The binder covers a surface of YncB, a thermonuclease-family endonuclease from Alphaproteobacteria, that combines several strands, their neighbouring loops and part of a helix. Nonpolar side chains lie along the strands, while arginines and tyrosines mark the rest.

Target: MYRLPLGLSLLSSLLALPAASQTVTDGDTIRFDGKATRLWGIDAAELHQHCADGWPAGELASRHLADLMRHRTITCEPKTIDRYGRLVALCRADGEDLGAAMVSAGMAWAFTRYSRDYARQEQVAVSQGLGVHGHECERPWAHRTRQRRGQRSHGLR

Starting 82-residue minibinder: GMTPLEFLMKYGMGDSMPFPPGSPEMIQAFRDFLPTLSPEELEAFEELLKFILDDPDPDDPNGPAPIFFRTLLEEVQRARAQ

The two are predicted to dock like this:
């Protein structure tokens, strides 16, 4: 079930951004002319996050996203703004849904708080043990929540 | 007219806000914009703002963007009560 209100209107005149100056911040965030855009419906390991077995999930997710974007035209459909004032958008590279590609490769999780659009891709990636699903990797949201609670619980370092 | 999302992109982008959060200019921009929305659009906008503010990982509740969204939510709720 989507938690985002269904009444949000989007204007298509704002969705086409040339890719000439974009970079990748991490596996779910791209940057156009210094402005961060978060990819809709996915959540990737933080840039420096490693899984329990030492697998460098964050660096691999970031590199995979950069590879998907390389030499392609990126277009984005705005979906919402997050609480930090960053654009959250469905982005495509030469028409390929970047969120779908990241989740299908096991380089990101479906972020069902925003959308169930990628839940099936995630199920397939899990069944095939791809990327993060082939390693003991904590979801980024759960990792941050546990660290916050762990700081309160252990609180004394 | 400008949609709620276009409004947020113009005024609520954390690295390019035209006015300081909570400033009289920002509040006036809210009050100029909100009357352009239907009651149904205002209701949907309130739910969107609540969703944005209900982030399970709030790092800085008093940063410029959270202040912007809380202030806007208050103005939307005021507009709906009229």

All structures and effects here are predicted, and none comes from a binding measurement. Each variant makes two binder substitutions in the working design, the best so far, so neither substitution is tested alone.

## D15E and A65G

Q: The binder's loop residue D15 grazes target G34 and K35, and A65 in helix 4 rests on target Y84. Do D15E and A65G give better predicted affinity than the working design has?

A: No, poorer predicted affinity. The longer E15 reaches a salt bridge with target R31, but G65 only brushes target R83. Losing the methyl group against Y84 may outweigh the new bridge here. Neither substitution is kept.

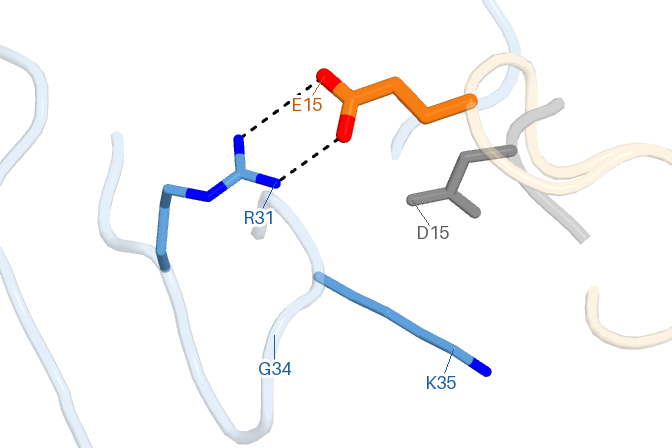
D15E near target R31, G34 and K35, with the old side chain gray, the new one orange and target residues blue. The close-ups each come from a single predicted structure, whose polar contacts are dashed; the discussion ignores those that don't recur across predictions.

## L5Y and D59L

Q: L5 in helix 1 lies against target P78, K79 and T80. Loop residue D59 hydrogen-bonds to target Y84 and pairs with R148. Would L5Y and D59L be expected to leave the target bound more firmly?

A: No, far less firmly, and the model cannot place the binder reliably. Leucine cannot supply the aspartate's polar bonds, and tyrosine may fit the strand poorly.

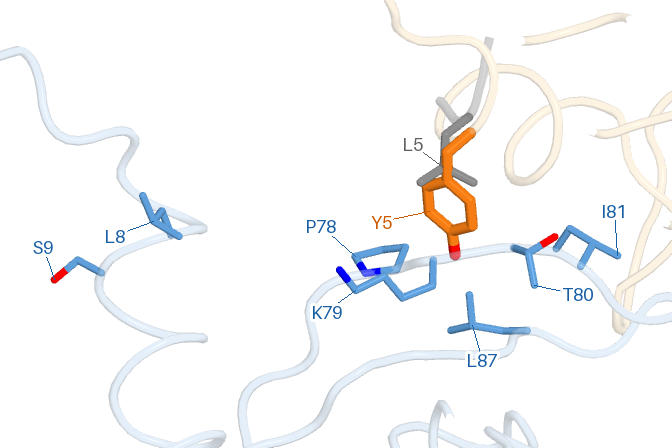
L5Y beside target P78, K79, T80 and I81.

## E6T and I52M

Q: Binder E6 skims target L11, and I52 in helix 3 leans on target R83. How does predicted affinity change with E6T and I52M?

A: It falls, and the binding position becomes uncertain. Flexible methionine might support R83 less well than isoleucine, but no dependable contacts are available to explain the result.

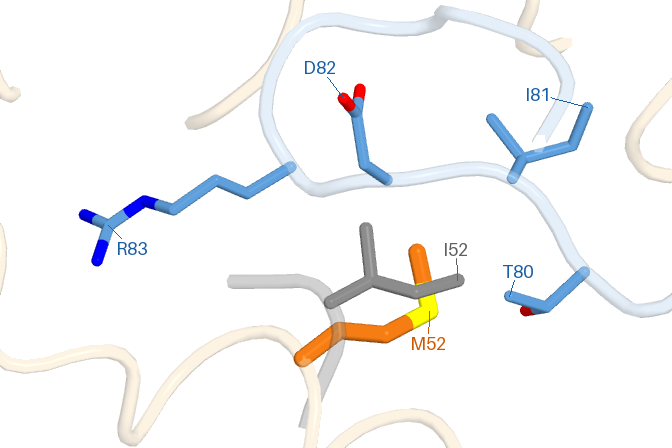
I52M near target T80, I81, D82 and R83.

## E47K and L48F

Q: In helix 3, E47 has no lasting target contact and L48 just reaches target T80. Would E47K and L48F be expected to raise or lower binding?

A: Lower it, most likely. K47 stays unengaged, while F48 meets target L4, P5 and L6. Binder F69 trades target I81 for D82, so the added bulk may disturb neighbouring packing.

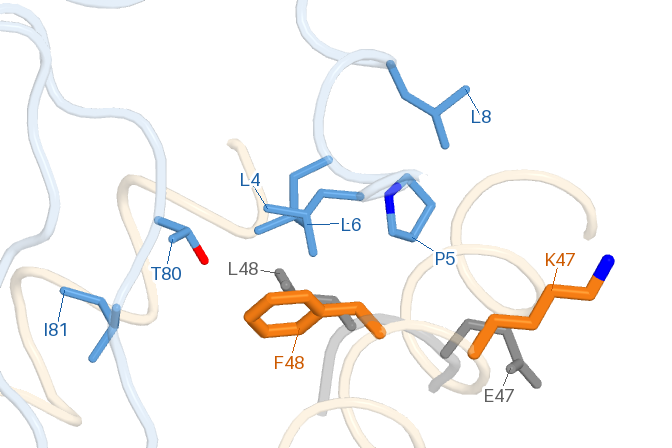
L48F and E47K, with target L4, P5, L6, T80 and I81.

## L8E and F51M

Q: Binder L8 covers target I81. F51 in helix 3 lies against target R113 and Y114, its backbone hydrogen-bonding to R113. Do L8E and F51M improve predicted affinity?

A: No, it is much poorer, with no trustworthy placement. A charge against I81 is probably costly, and methionine lacks the flat ring that suits arginine and tyrosine neighbours.

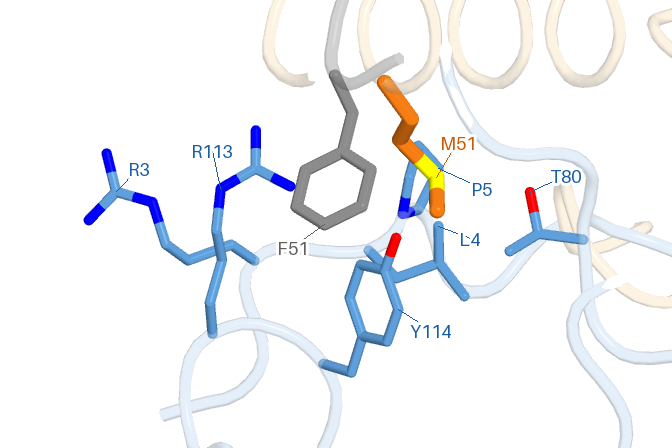
F51M near target R113 and Y114, with the variant laid onto the earlier design's pose.

## E47R and D57W

Q: Binder E47 makes no regular contact, whereas loop residue D57 forms salt bridges with target R144 and R148. Is the target predicted to be held more firmly with E47R and D57W?

A: No, less firmly. R47 finds no partner, and W57 only grazes target R83, Y84 and R148. The large ring apparently cannot make up for the lost charge pairing.

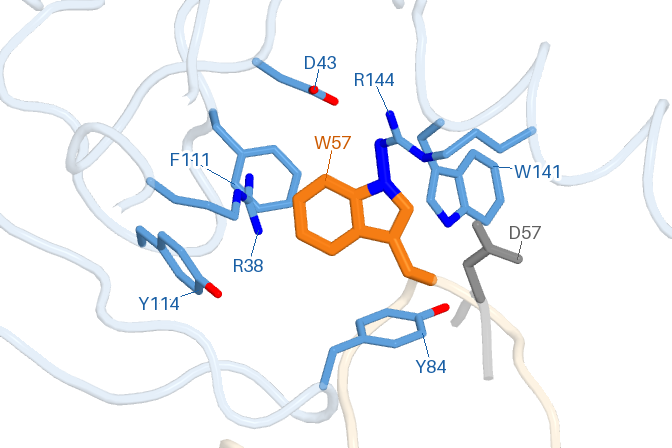
D57W among target Y84, W141 and R144.

## M9E and F69I

Q: M9 in helix 1 contacts target P78 and L87, and F69 in helix 4 covers target I81 and R83. What happens to predicted affinity with M9E and F69I?

A: It falls sharply, and no reliable complex emerges. Glutamate brings charge to a nonpolar patch, while isoleucine, branched close to the backbone, may sit badly in the helix.

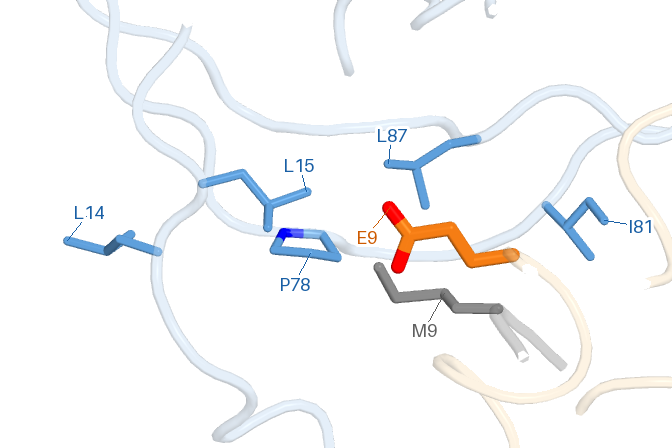
M9E near target P78, I81 and L87.

## L5M and L53Q

Q: Binder L5 spans target P78 to T80, and L53 in helix 3 lightly touches target R83. Should L5M and L53Q raise or lower predicted binding?

A: Lower it, most likely. M5 shifts to target T80 and I81, and Q53 makes no lasting contact. Binder M13 gains target I81, but D59 loses its hydrogen bond to target Y84. Leucine's shape may fit the strand better.

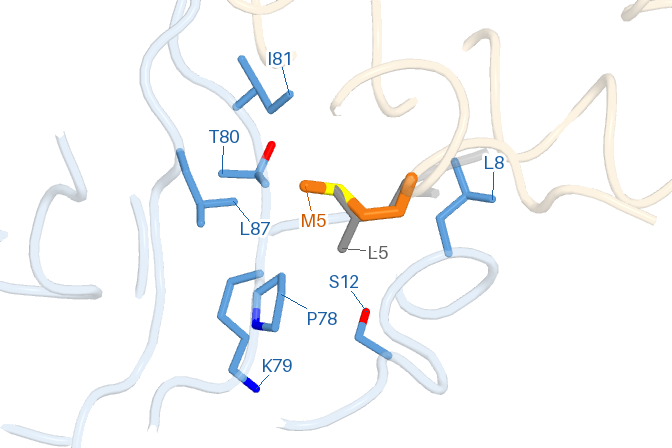
L5M beside target P78, K79, T80 and I81.

## D54M and F69I

Q: The backbone of binder D54 hydrogen-bonds to target R113, and F69 rests on target I81 and R83. Do D54M and F69I give better predicted affinity?

A: No, far poorer, and the binder's placement is unresolved. A second large drop with F69I casts suspicion on isoleucine there, though removing an acid near R113 could also contribute.

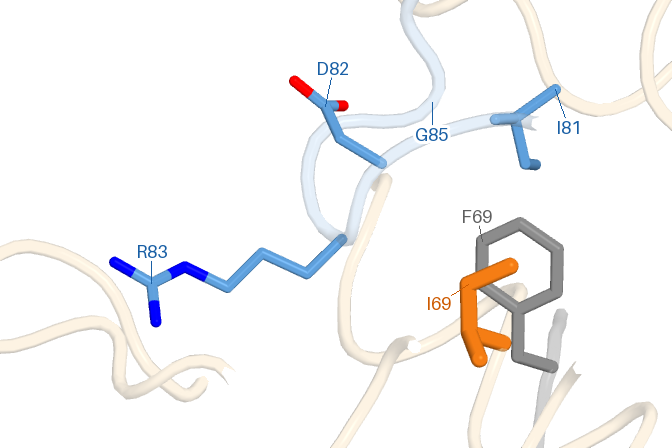
F69I near target I81, D82 and R83.

## M9Q and A65K

Q: Binder M9 sits on target P78 and L87, and A65 on target Y84. Would M9Q and A65K leave the target more firmly bound in the model?

A: No, much less firmly, with no dependable binding position. Even an uncharged polar residue may be unwelcome at position 9, and lysine adds length and positive charge near target R83.

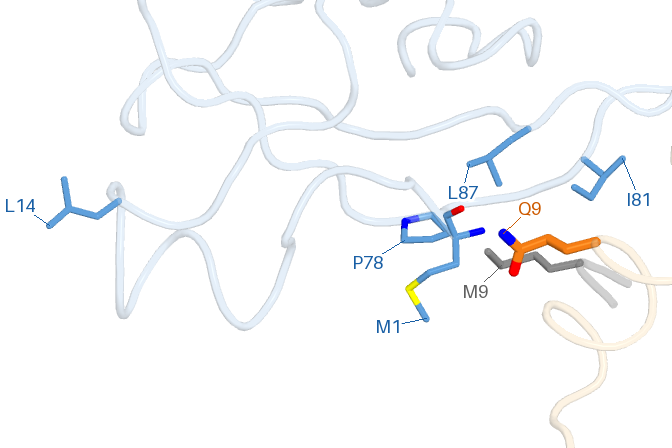
M9Q near target P78, I81 and L87.

## F51E and P56E

Q: Binder F51 engages target R113 and Y114, and loop residue P56 lies against target R113 and W141. How does predicted affinity respond to F51E and P56E?

A: It falls. E51 only skims R113, and E56 makes glancing contact with target R113, W141 and R148. Neither forms a salt bridge, so nearby arginines seem insufficient reason to trade packing for charge.

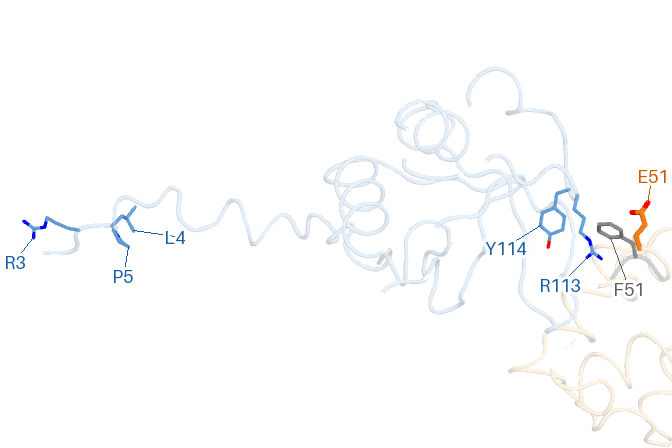
F51E beside target R113 and Y114.

## M13I and G14T

Q: In the loop after helix 1, M13 contacts target L87, and G14 shares a backbone hydrogen bond with target G85. Are M13I and G14T expected to raise or lower binding?

A: Raise it, most likely. I13 keeps the L87 contact, and T14 keeps the G85 bond while adding one to the backbone of target Y84. Both branched side chains may also favor an extended loop beside the strand. Both join the working design.

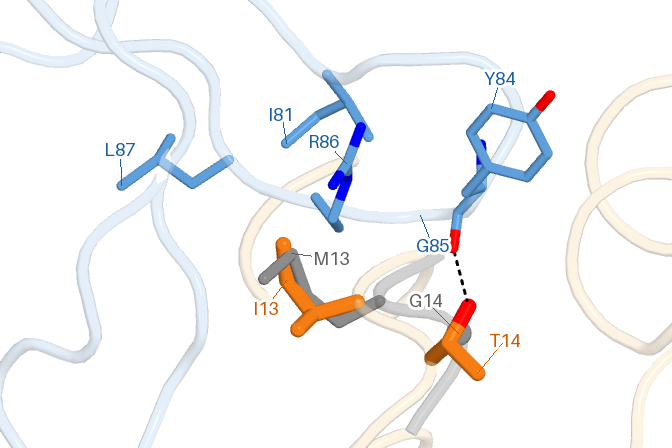
M13I and G14T alongside target Y84, G85, R86 and L87.

## D15E and A65G with I13 and T14

Q: Binder D15 now brushes target R31 and A36, and A65 still rests on target Y84. Do D15E and A65G improve predicted affinity over this working design?

A: Yes, they improve it. E15 pairs with R31 and now also hydrogen-bonds to the A36 backbone. G65 only grazes target R83 and Y84, while the backbone of binder P58 gains a bond to target R148. This pair did worse earlier, so I13 and T14 may position E15 more favorably. Both substitutions are carried forward.

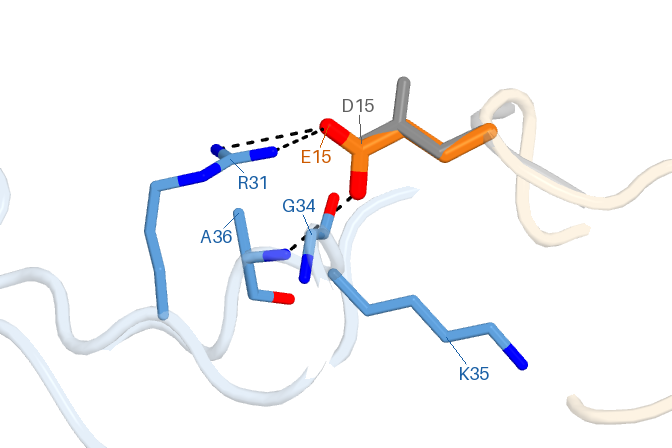
D15E near target R31, G34, K35 and A36, with the old binder laid onto the new pose.

## D57E and F69L

Q: Binder D57 touches target W141 and bridges to R144 and R148, while F69 covers target I81 and R83. Should D57E and F69L hold the target more firmly in the model?

A: Yes, more firmly. E57 both lies against R144 and pairs with it, L69 retains R83, and binder I52 gains target D82. Binder I13 loses target I81, however, and the backbones of D54 and P58 lose their bonds to target R113 and R148, so the contacts do not fully explain the gain. Leucine may suit helix 4 better than isoleucine. Both substitutions are kept.

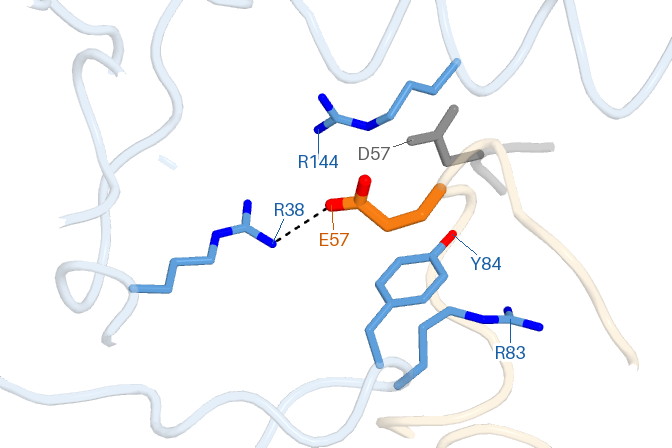
D57E near target R83, Y84 and R144, with the old binder laid onto the new pose.

## L5K and L53M

Q: Binder L5 lies along target P78 to T80, and the backbone of L53 hydrogen-bonds to target R83. What change in predicted affinity follows L5K and L53M?

A: It falls. K5 bonds to the P78 backbone and touches K79, and M53 keeps the R83 bond. Binder M9 picks up target T80, but T14 loses its bond to target Y84. Again, leucine seems the better fit at position 5.

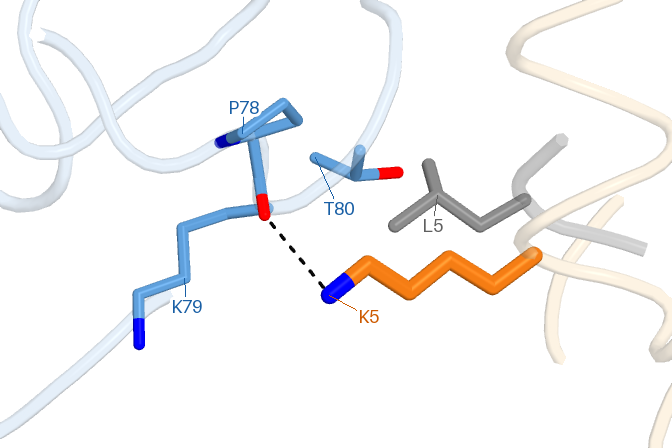
L5K beside target P78, K79 and T80.

## E15N and E57N

Q: Binder E15 pairs with target R31 and bonds to the A36 backbone, while E57 pairs with target R144. Would E15N and E57N raise or lower predicted binding?

A: Lower it greatly, most likely. N15 has no lasting contact and N57 rests on target W141. Binder D54 regains its backbone bond to target R113, but both salt bridges are gone, which probably explains the drop.

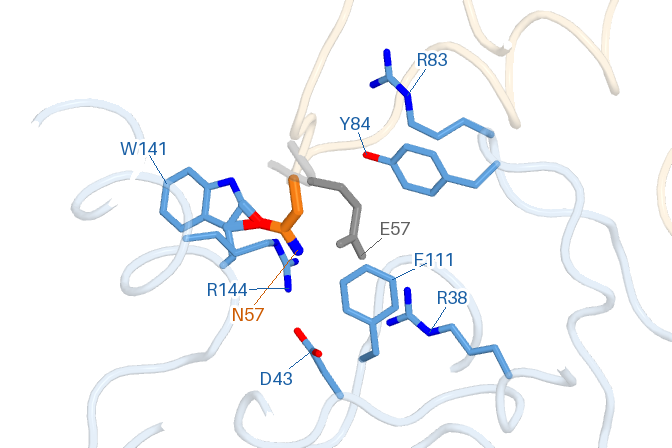
E57N among target Y84, W141 and R144.

## What the predictions favor

The best design carries M13I, G14T, D15E, D57E, A65G and F69L. It is predicted to bind far better than the start, with a confidently modelled interface.

Final design: GMTPLEFLMKYGITESMPFPPGSPEMIQAFRDFLPTLSPEELEAFEELLKFILDDPEPDDPNGPGPIFLRTLLEEVQRARAQ

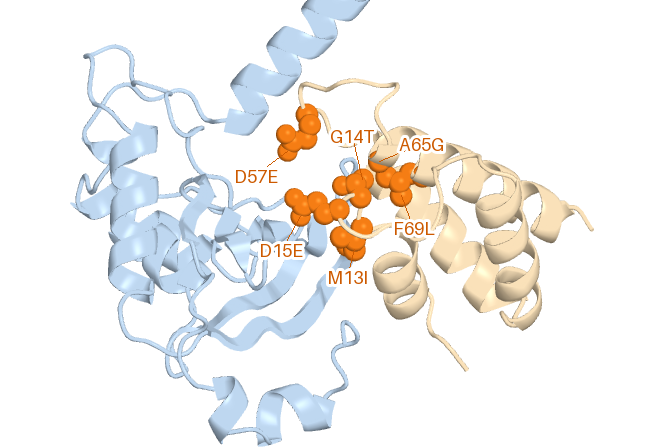
The final complex, with the target pale blue, the binder pale orange and side chains that differ from the start as orange spheres.

Along the target's strands from P78 to L87, the predictions favor nonpolar binder residues: L5, L8, M9 and I13. Beside these, T14 bonds to the backbones of target Y84 and G85. Target R83 is met by binder I52 and L69, and target R113 and Y114 by the ring of F51.

They also favor acids that reach arginines: binder E15 for target R31, E57 for R144, and D59 for R83 and R148. Glycine at 65, paired with E15, is favored only once I13 and T14 are present.

With the caution that every substitution came paired, they argue against polar or charged residues at binder positions 8 and 9, replacing L5 or F51, extra bulk at 48 or 65, isoleucine at 69, and removing the acids at 15, 57 and 59.